User: The target is BJcuL, a C-type lectin from the snake Bothrops jararacussu: NNCPQDWLPMNGLCYKIFNELKAWKDAEMFCRKYKPGCHLASIHLYGESPEIAEYISDYHKGQSEVWIGLCDKKKDFSWEWTDRSCTDYLSWDKNQPDHYQNKEFCVELVSNTGYRLWNDQVCESKNAFLCQCKF
The starting design is an 88-residue minibinder: GERELRRLVERIGRGENVVETIKRGIRAVERMEDFELNNIYTDVLRDVYSQLPEKDKERVFEIVNEYRHSYKLVLLKVLEFAYDVLRQ

Computed backbone of the complex, before any changes:
């Protein structure tokens, strides 16, 4: 694979964790500005979750959760990836999504699950984040 | 199971015989366990939510928060609420 150093090559794309803490929207904008065609990461196969989790465990410097590109932008249970790919795979943590206090509409990888499972979270919360890019 | 419920959810989202389809959905969910619902949960909520009058939509979030410990309870309560609202 032709990914830059410290990027995870997977299924034709390259993935990188960024340890700067950002609100979800700022993280998506960071990914988009990094290179044309980049977004917060989407996940589509059960086999991708453990690869991403292993990569994050090796490269994430903090204790924060990690943003991925899933969001219920319309606040109507329509979970959509920022890269507009199909929402065809889900890996929610137990009892998620719960829209706690009607404020949680963005999706993070959960550190206490080894970053394998997902939680909905307040989009303004500051997290590290995972970008995906095609090189 | 999940295939039956997915077909019912798709009909609800398209607005086809919504009241009767919700009633069938309740029976389908009653026969399922929490672990069987995890992959369809958000699709059920989305499509039922879309069919509710605007004034009733906030109640869905209240139900989700109240029963968030169980996918099955949330879905049953949301479907029952929607059935009562829409059969008027």
């Amino acid at each position: 694979n032709n990914c830059p150093q410290d990027w995870l090559p997977m299924n034709g794309l390259c993935y990188k964790i960024f340890n700067e803490l950002k609100a979800w929207k700022d993280a998506e904008m960071f990914c988009r500005k990094y290179k044309p065609g980049c977004h917060l990461a989407s996940i589509h196969l059960y086999g991708e979750s453990p690869e991403i989790a292993e990569y994050i465990s090796d490269y994430h410097k903090g204790q924060s959760e990690v943003w991925i590109g899933l969001c219920d932008k319309k606040k109507d249970f329509s979970w959509e990836w920022t890269d507009r790919s199909c929402t065809d795979y889900l890996s929610w943590d137990k009892n998620q999504p719960d829209h706690y206090q009607n404020k949680e509409f963005c999706v993070e990888l959960v550190s206490n699950t080894g970053y394998r499972l997902w939680n909905d979270q307040v989009c303004e919360s500051k997290n590290a984040f995972l970008c995906q890019c095609k090189f | 199971g999940e295939r039956e419920l997915r077909r019912l959810v798709e009909r609800i989202g398209r607005g086809e015989n919504v009241v009767e389809t919700i009633k069938r959905g309740i029976r389908a969910v009653e026969r399922m366990e929490d672990f069987e619902l995890n992959n369809i949960y958000t699709d059920v909520l989305r499509d039922v939510y879309s069919q509710l009058p605007e004034k009733d939509k906030e109640r869905v979030f209240e139900i989700v928060n109240e029963y968030r410990h169980s996918y099955k309870l949330v879905l049953l309560k949301v479907l029952e609420f929607a059935y009562d609202v829409l059969r008027q």
How does it sit?

Advisor: Mainly its third and fourth helices lie against the target's loops. Binder residues Leu45, Arg46, Tyr49, Val60, Phe61 and Val64 gather around target Phe77. Binder Tyr41 and Thr42 touch target Pro97, while Asn65, Arg68 and Tyr71 of the binder follow the target loop from Asn95 to Asn102. All structures and binding effects here are predictions and may be mistaken.

User: The first round is T42L. Binder Thr42, in the third helix, rests against target Trp79 and Pro97. What does leucine do?

Advisor: It scores below the starting design, which remains the running best. Leucine adds target Trp92, but binder Tyr41 leaves target Pro97, and binder Asn65 loses hydrogen bonds to target His99 and Asn102. The larger side chain probably nudges its neighbors out of position.

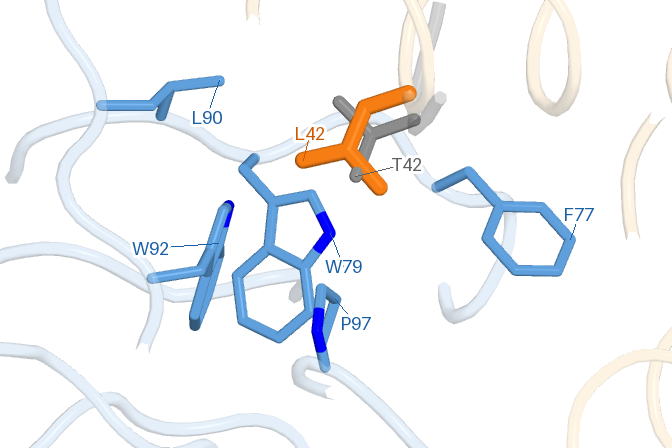
T42L near target Trp79, Trp92 and Pro97, with the old side chain gray, the new one orange and target residues blue. Only one of the repeated predictions is pictured each time, with dashes for its possible hydrogen bonds; some don't hold up in repeat predictions, and the text doesn't count them.

User: What about H69G? Binder His69 lies in a loop and only grazes target Asn95.

Advisor: The ranking is essentially unchanged, and histidine stays. Glycine is just as marginal a neighbor of Asn95, so the ring seems to contribute little.

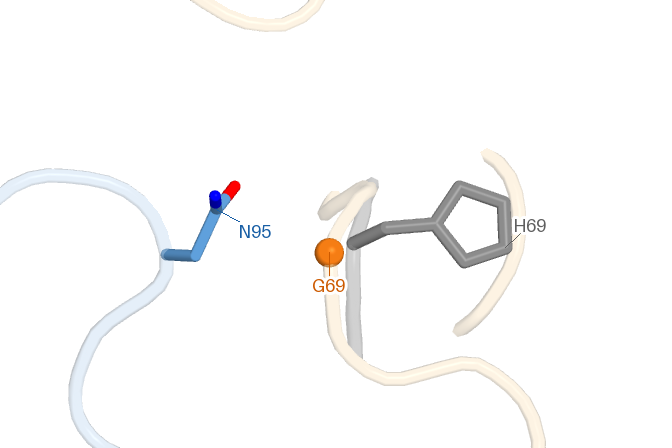
H69G beside target Asn95.

User: Binder Arg46, in the third helix, lies against target Phe77 and Ser78. How does R46F fare?

Advisor: It is predicted to bind worse. Phenylalanine keeps both contacts and adds target Asp76, but binder Asn65 loses its hydrogen bond to target Asn102. A rigid, nonpolar ring may suit this partly polar spot less than flexible arginine.

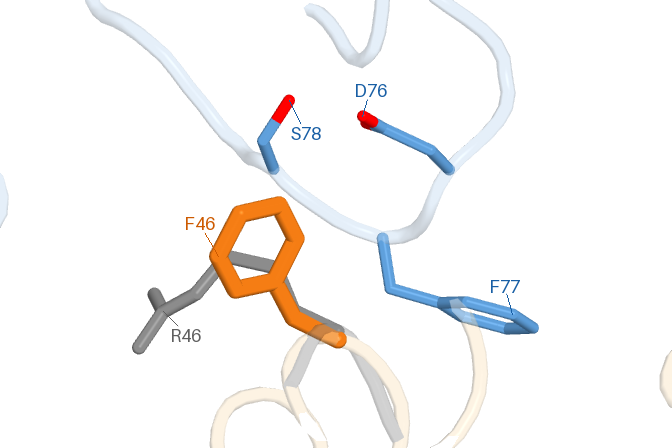
R46F with target Asp76, Phe77 and Ser78.

User: And R46A, trimming that same arginine beside target Phe77 and Ser78?

Advisor: The calculation disfavors it, so arginine stays. Alanine touches only Phe77, and the bond from binder Asn65 to target Asn102 again disappears. A methyl group is probably too short to cover this surface.

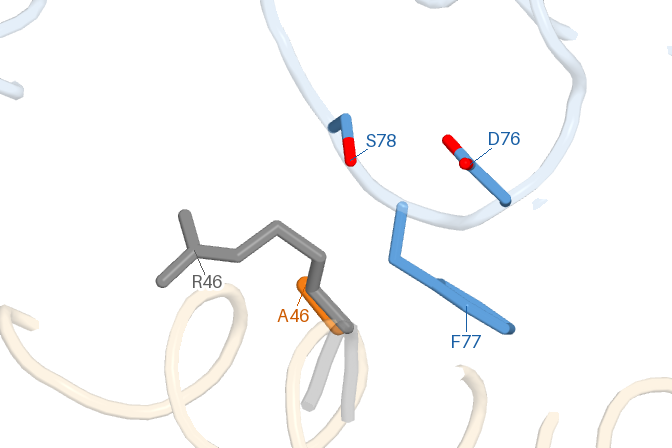
R46A near target Asp76, Phe77 and Ser78.

User: Binder Val64, in the fourth helix, touches target Phe77 and Asp98. What happens with V64Y?

Advisor: It ranks worse than the running best. Tyrosine adds target Pro97 and Tyr100 and hydrogen-bonds to the backbone of Pro97 and Asp98. Further contacts form elsewhere, but binder Phe61 leaves target His99 and Asn102, and binder Asn65 loses its bond to the His99 backbone. The ring appears to rearrange the interface at a cost its new contacts do not repay.

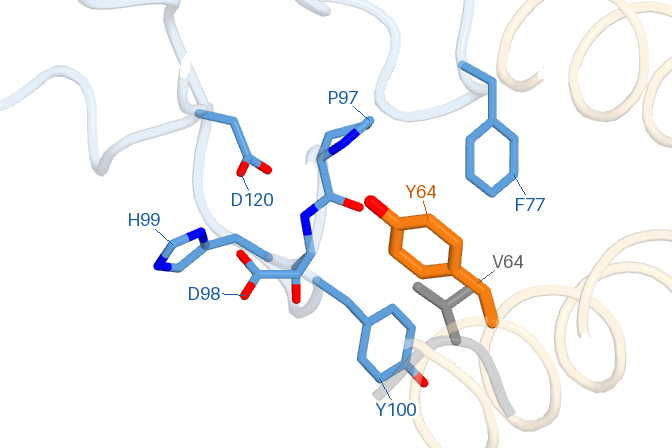
V64Y among target Phe77, Pro97, Asp98, His99 and Tyr100.

User: Next comes L45R. Binder Leu45, in the third helix, sits against target Phe77.

Advisor: This scores far below the running best. No reliable bound arrangement emerges, so the new contacts are unknown. Plausibly, a long, charged side chain is a poor replacement for hydrophobic packing against the ring.

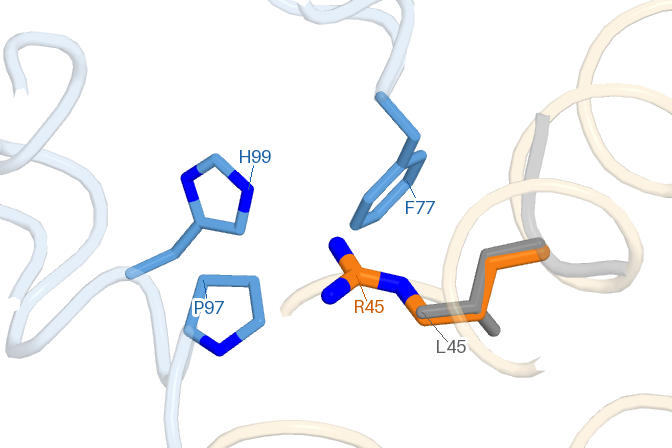
L45R overlaid on the earlier design's pose, near target Phe77, Pro97 and His99.

User: What if binder Thr42, against target Trp79 and Pro97, takes the substitution T42D?

Advisor: Predicted binding is much worse, and the binder's placement becomes uncertain. Aspartate is close to threonine in size, but holding its charge against tryptophan and proline would probably mean shedding water with little in return.

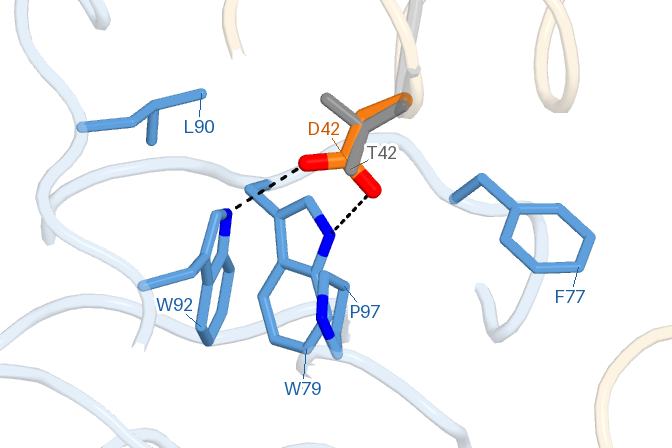
T42D with target Trp79, Trp92 and Pro97.

User: Binder Ala28, in the second helix, makes no lasting contact with the target. Does A28V matter?

Advisor: It scores about level with the running best and is not kept. Valine has no stable target contact either, which likely explains the indifference.

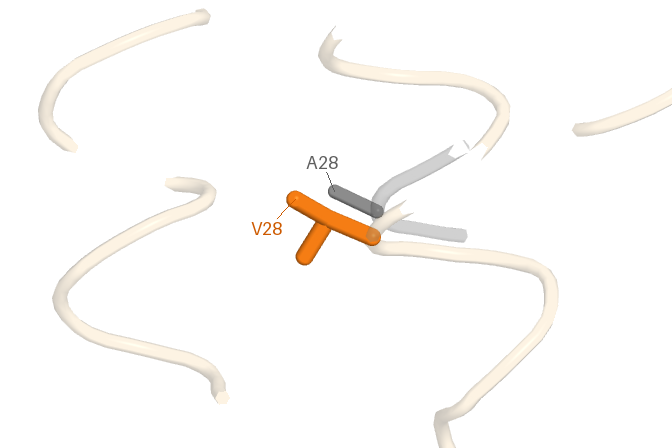
A28V, with no target residue close enough to be drawn.

User: Binder Phe61, in the fourth helix, meets target Phe77, His99 and Asn102. How about F61H?

Advisor: The substitution is disfavored by the calculation. Histidine retains only Phe77, and binder Asn65 loses its hydrogen bonds to target His99 and Asn102. The smaller, more polar ring probably cannot span the gap between the two target loops.

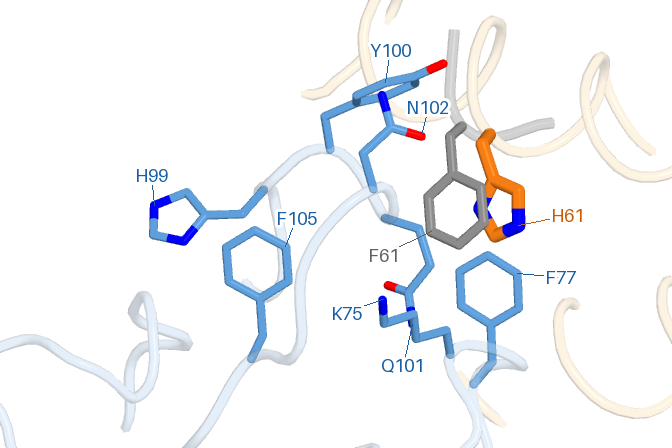
F61H near target Phe77, His99 and Asn102.

User: What does L45Y do where binder Leu45 meets target Phe77?

Advisor: It ranks far worse, with no dependable pose to inspect. Aromatic rings often pair well, but the space among the binder residues surrounding Phe77 may be too tight for tyrosine.

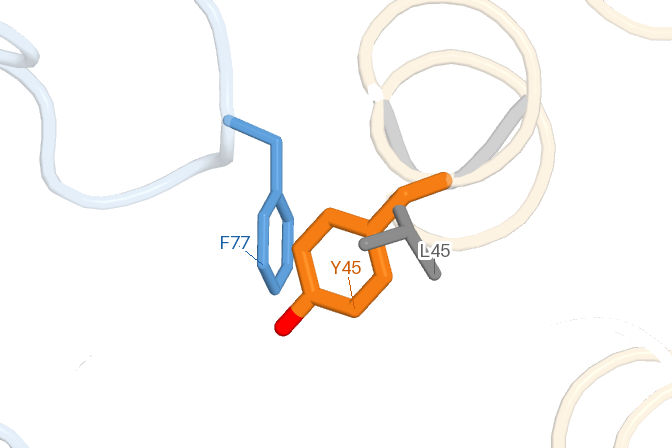
L45Y superimposed on the earlier design's pose, beside target Phe77.

User: Now F61W, at the binder phenylalanine that touches target Phe77, His99 and Asn102.

Advisor: This is predicted to bind better and becomes the running best. Tryptophan keeps those contacts and adds target Lys75 and Phe105, while binder Val64 shifts from target Asp98 to His99. The broad indole seems to fill the space between the loops, consistent with the smaller histidine falling short.

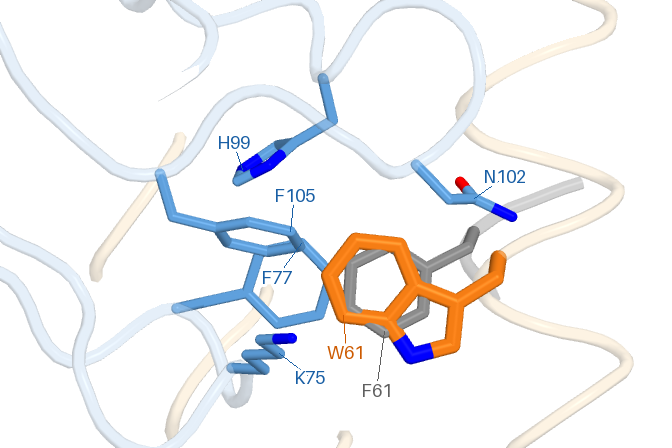
F61W among target Lys75, Phe77, His99, Asn102 and Phe105.

User: With Trp61 in place, what about R68K? Binder Arg68, in a loop, lies against target Asp98 and Tyr100.

Advisor: It scores far below the running best. Lysine keeps Asp98 but loses Tyr100, and binder Val64 loses target His99. Both side chains are positive, so the difference probably lies in arginine's reach and its flat guanidinium group, which can lie against an aromatic ring.

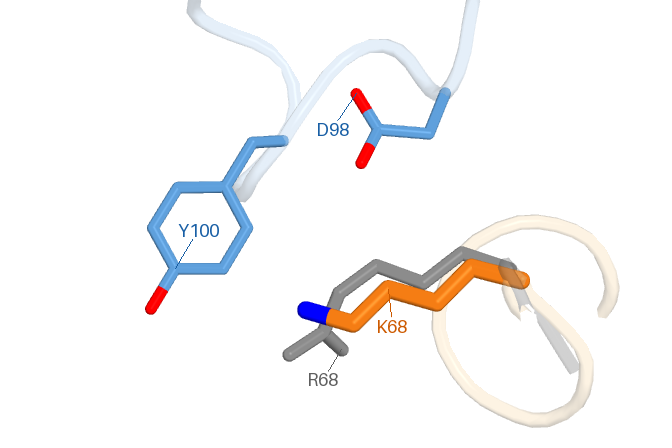
R68K with target Asp98 and Tyr100.

User: Binder Tyr49, in the third helix, covers target Asp76 and Phe77. What comes of Y49A?

Advisor: The calculation strongly disfavors it and yields no trustworthy pose. Removing the ring presumably opens one wall of the enclosure around Phe77.

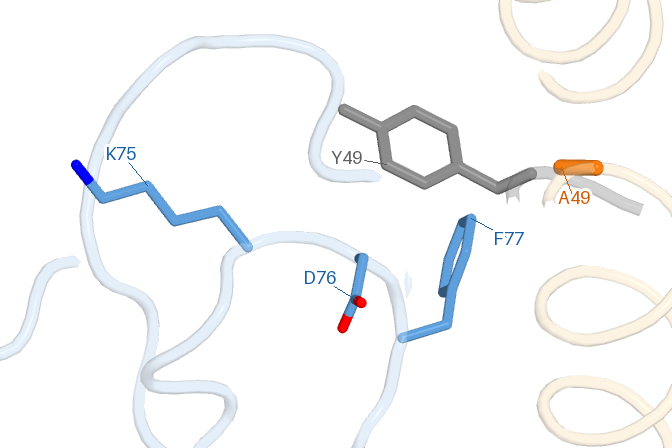
Y49A near target Lys75, Asp76 and Phe77.

User: And L45T, replacing the binder leucine against target Phe77?

Advisor: It is predicted to bind far worse, again without a well-defined placement. Threonine is shorter, more polar and less suited to a helix. Together with arginine and tyrosine, it suggests that this position needs both leucine's size and its nonpolar character.

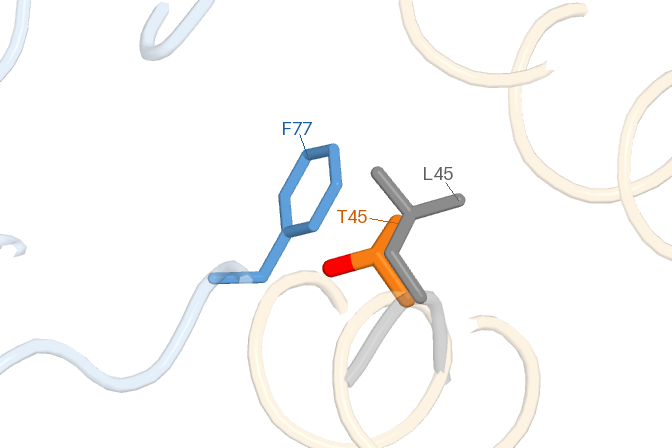
L45T beside target Phe77.

User: Binder Asn38, in the third helix, only brushes target Trp92, Asp93 and Gln96. How does N38Q compare?

Advisor: It scores above the running best and is carried forward alongside Trp61. Glutamine hydrogen-bonds to the backbone of target Trp92 and Asp93. Its extra methylene likely brings the same amide group within bonding distance.

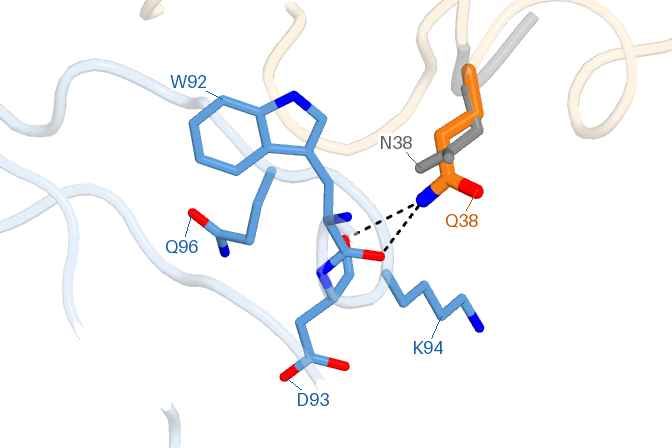
N38Q near target Trp92, Asp93, Lys94 and Gln96.

User: What about R46H, where binder Arg46 still touches target Phe77 and Ser78?

Advisor: That ranks worse, so arginine remains. Histidine keeps both contacts and adds target Asp76, with no loss seen elsewhere, so the contacts do not explain the result. Arginine's positive charge near Asp76 might matter, since phenylalanine, alanine and largely neutral histidine all lack it.

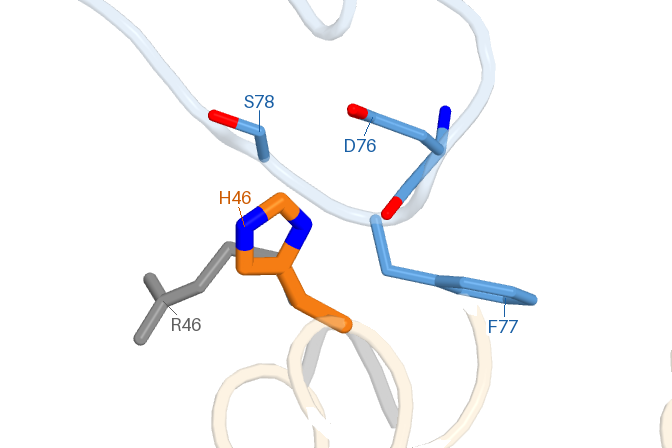
R46H with target Asp76, Phe77 and Ser78.

User: This round is T42S, at the binder threonine lying against target Trp79 and Pro97.

Advisor: The calculation favors it, and it joins Gln38 and Trp61 in the running best. Serine gives up that packing and forms a hydrogen bond to Trp79. Dropping the methyl may let the hydroxyl turn toward the indole NH. A small, neutral, polar side chain seems to fit here, unlike bulky leucine or charged aspartate.

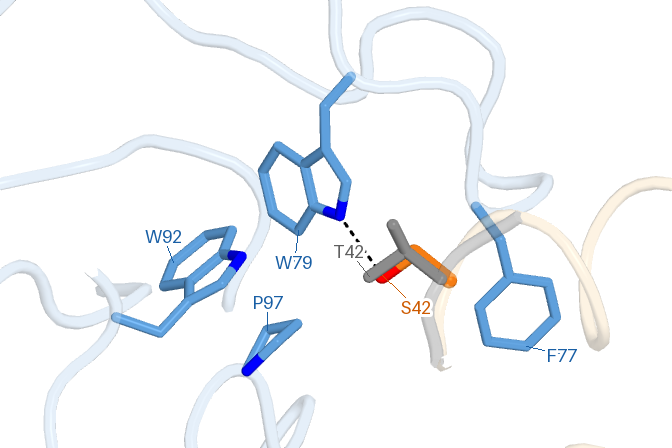
T42S near target Phe77, Trp79, Trp92 and Pro97.

User: Which design comes out best overall?

Advisor: The one combining F61W, N38Q and T42S. It ranks far better than the start, and its interface is predicted with confidence.

Its sequence is: GERELRRLVERIGRGENVVETIKRGIRAVERMEDFELQNIYSDVLRDVYSQLPEKDKERVWEIVNEYRHSYKLVLLKVLEFAYDVLRQ

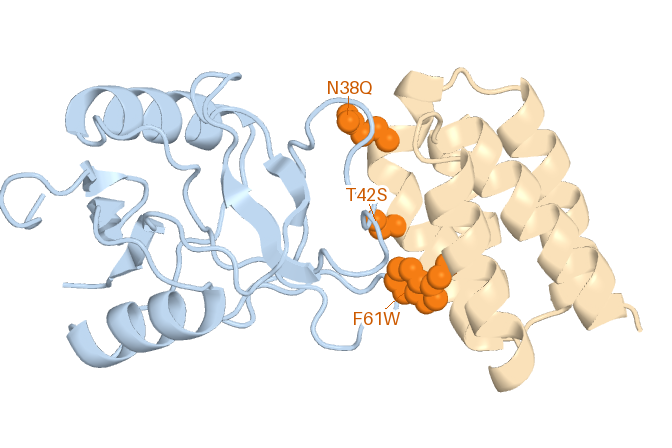
The whole final complex, with the target pale blue, the binder pale orange and the side chains that differ from the start as orange spheres.

User: So what does this target want from a binder?

Advisor: The predictions favor a close-fitting enclosure around target Phe77. On the binder, that means nonpolar leucine at 45, tyrosine's ring at 49, long arginine at 46 and compact valine at 64. Position 61 does best with tryptophan, which extends from Phe77 to target Lys75, His99, Asn102 and Phe105.

Around that core, they favor polar groups of suitable length: binder Gln38 reaching the backbone of target Trp92 and Asp93, binder Ser42 bonding to target Trp79, and binder Arg68 lying against target Asp98 and Tyr100. Binder Asn65 hydrogen-bonds to target His99, Gln101 and Asn102, and several disfavored substitutions disturb that network. Its own importance is untested, as is that of binder Tyr41, Val60 and Tyr71, which also touch the target.

The predictions argue against charged, bulkier or shorter polar replacements for binder Leu45, against smaller side chains at 49 or 61, and against bulk at 42 or 64. They also disfavor a negative charge at 42, rings or alanine at 46, and even lysine at 68. The substitutions tried at 28 and 69 make little difference, and added contacts alone do not ensure better predicted binding.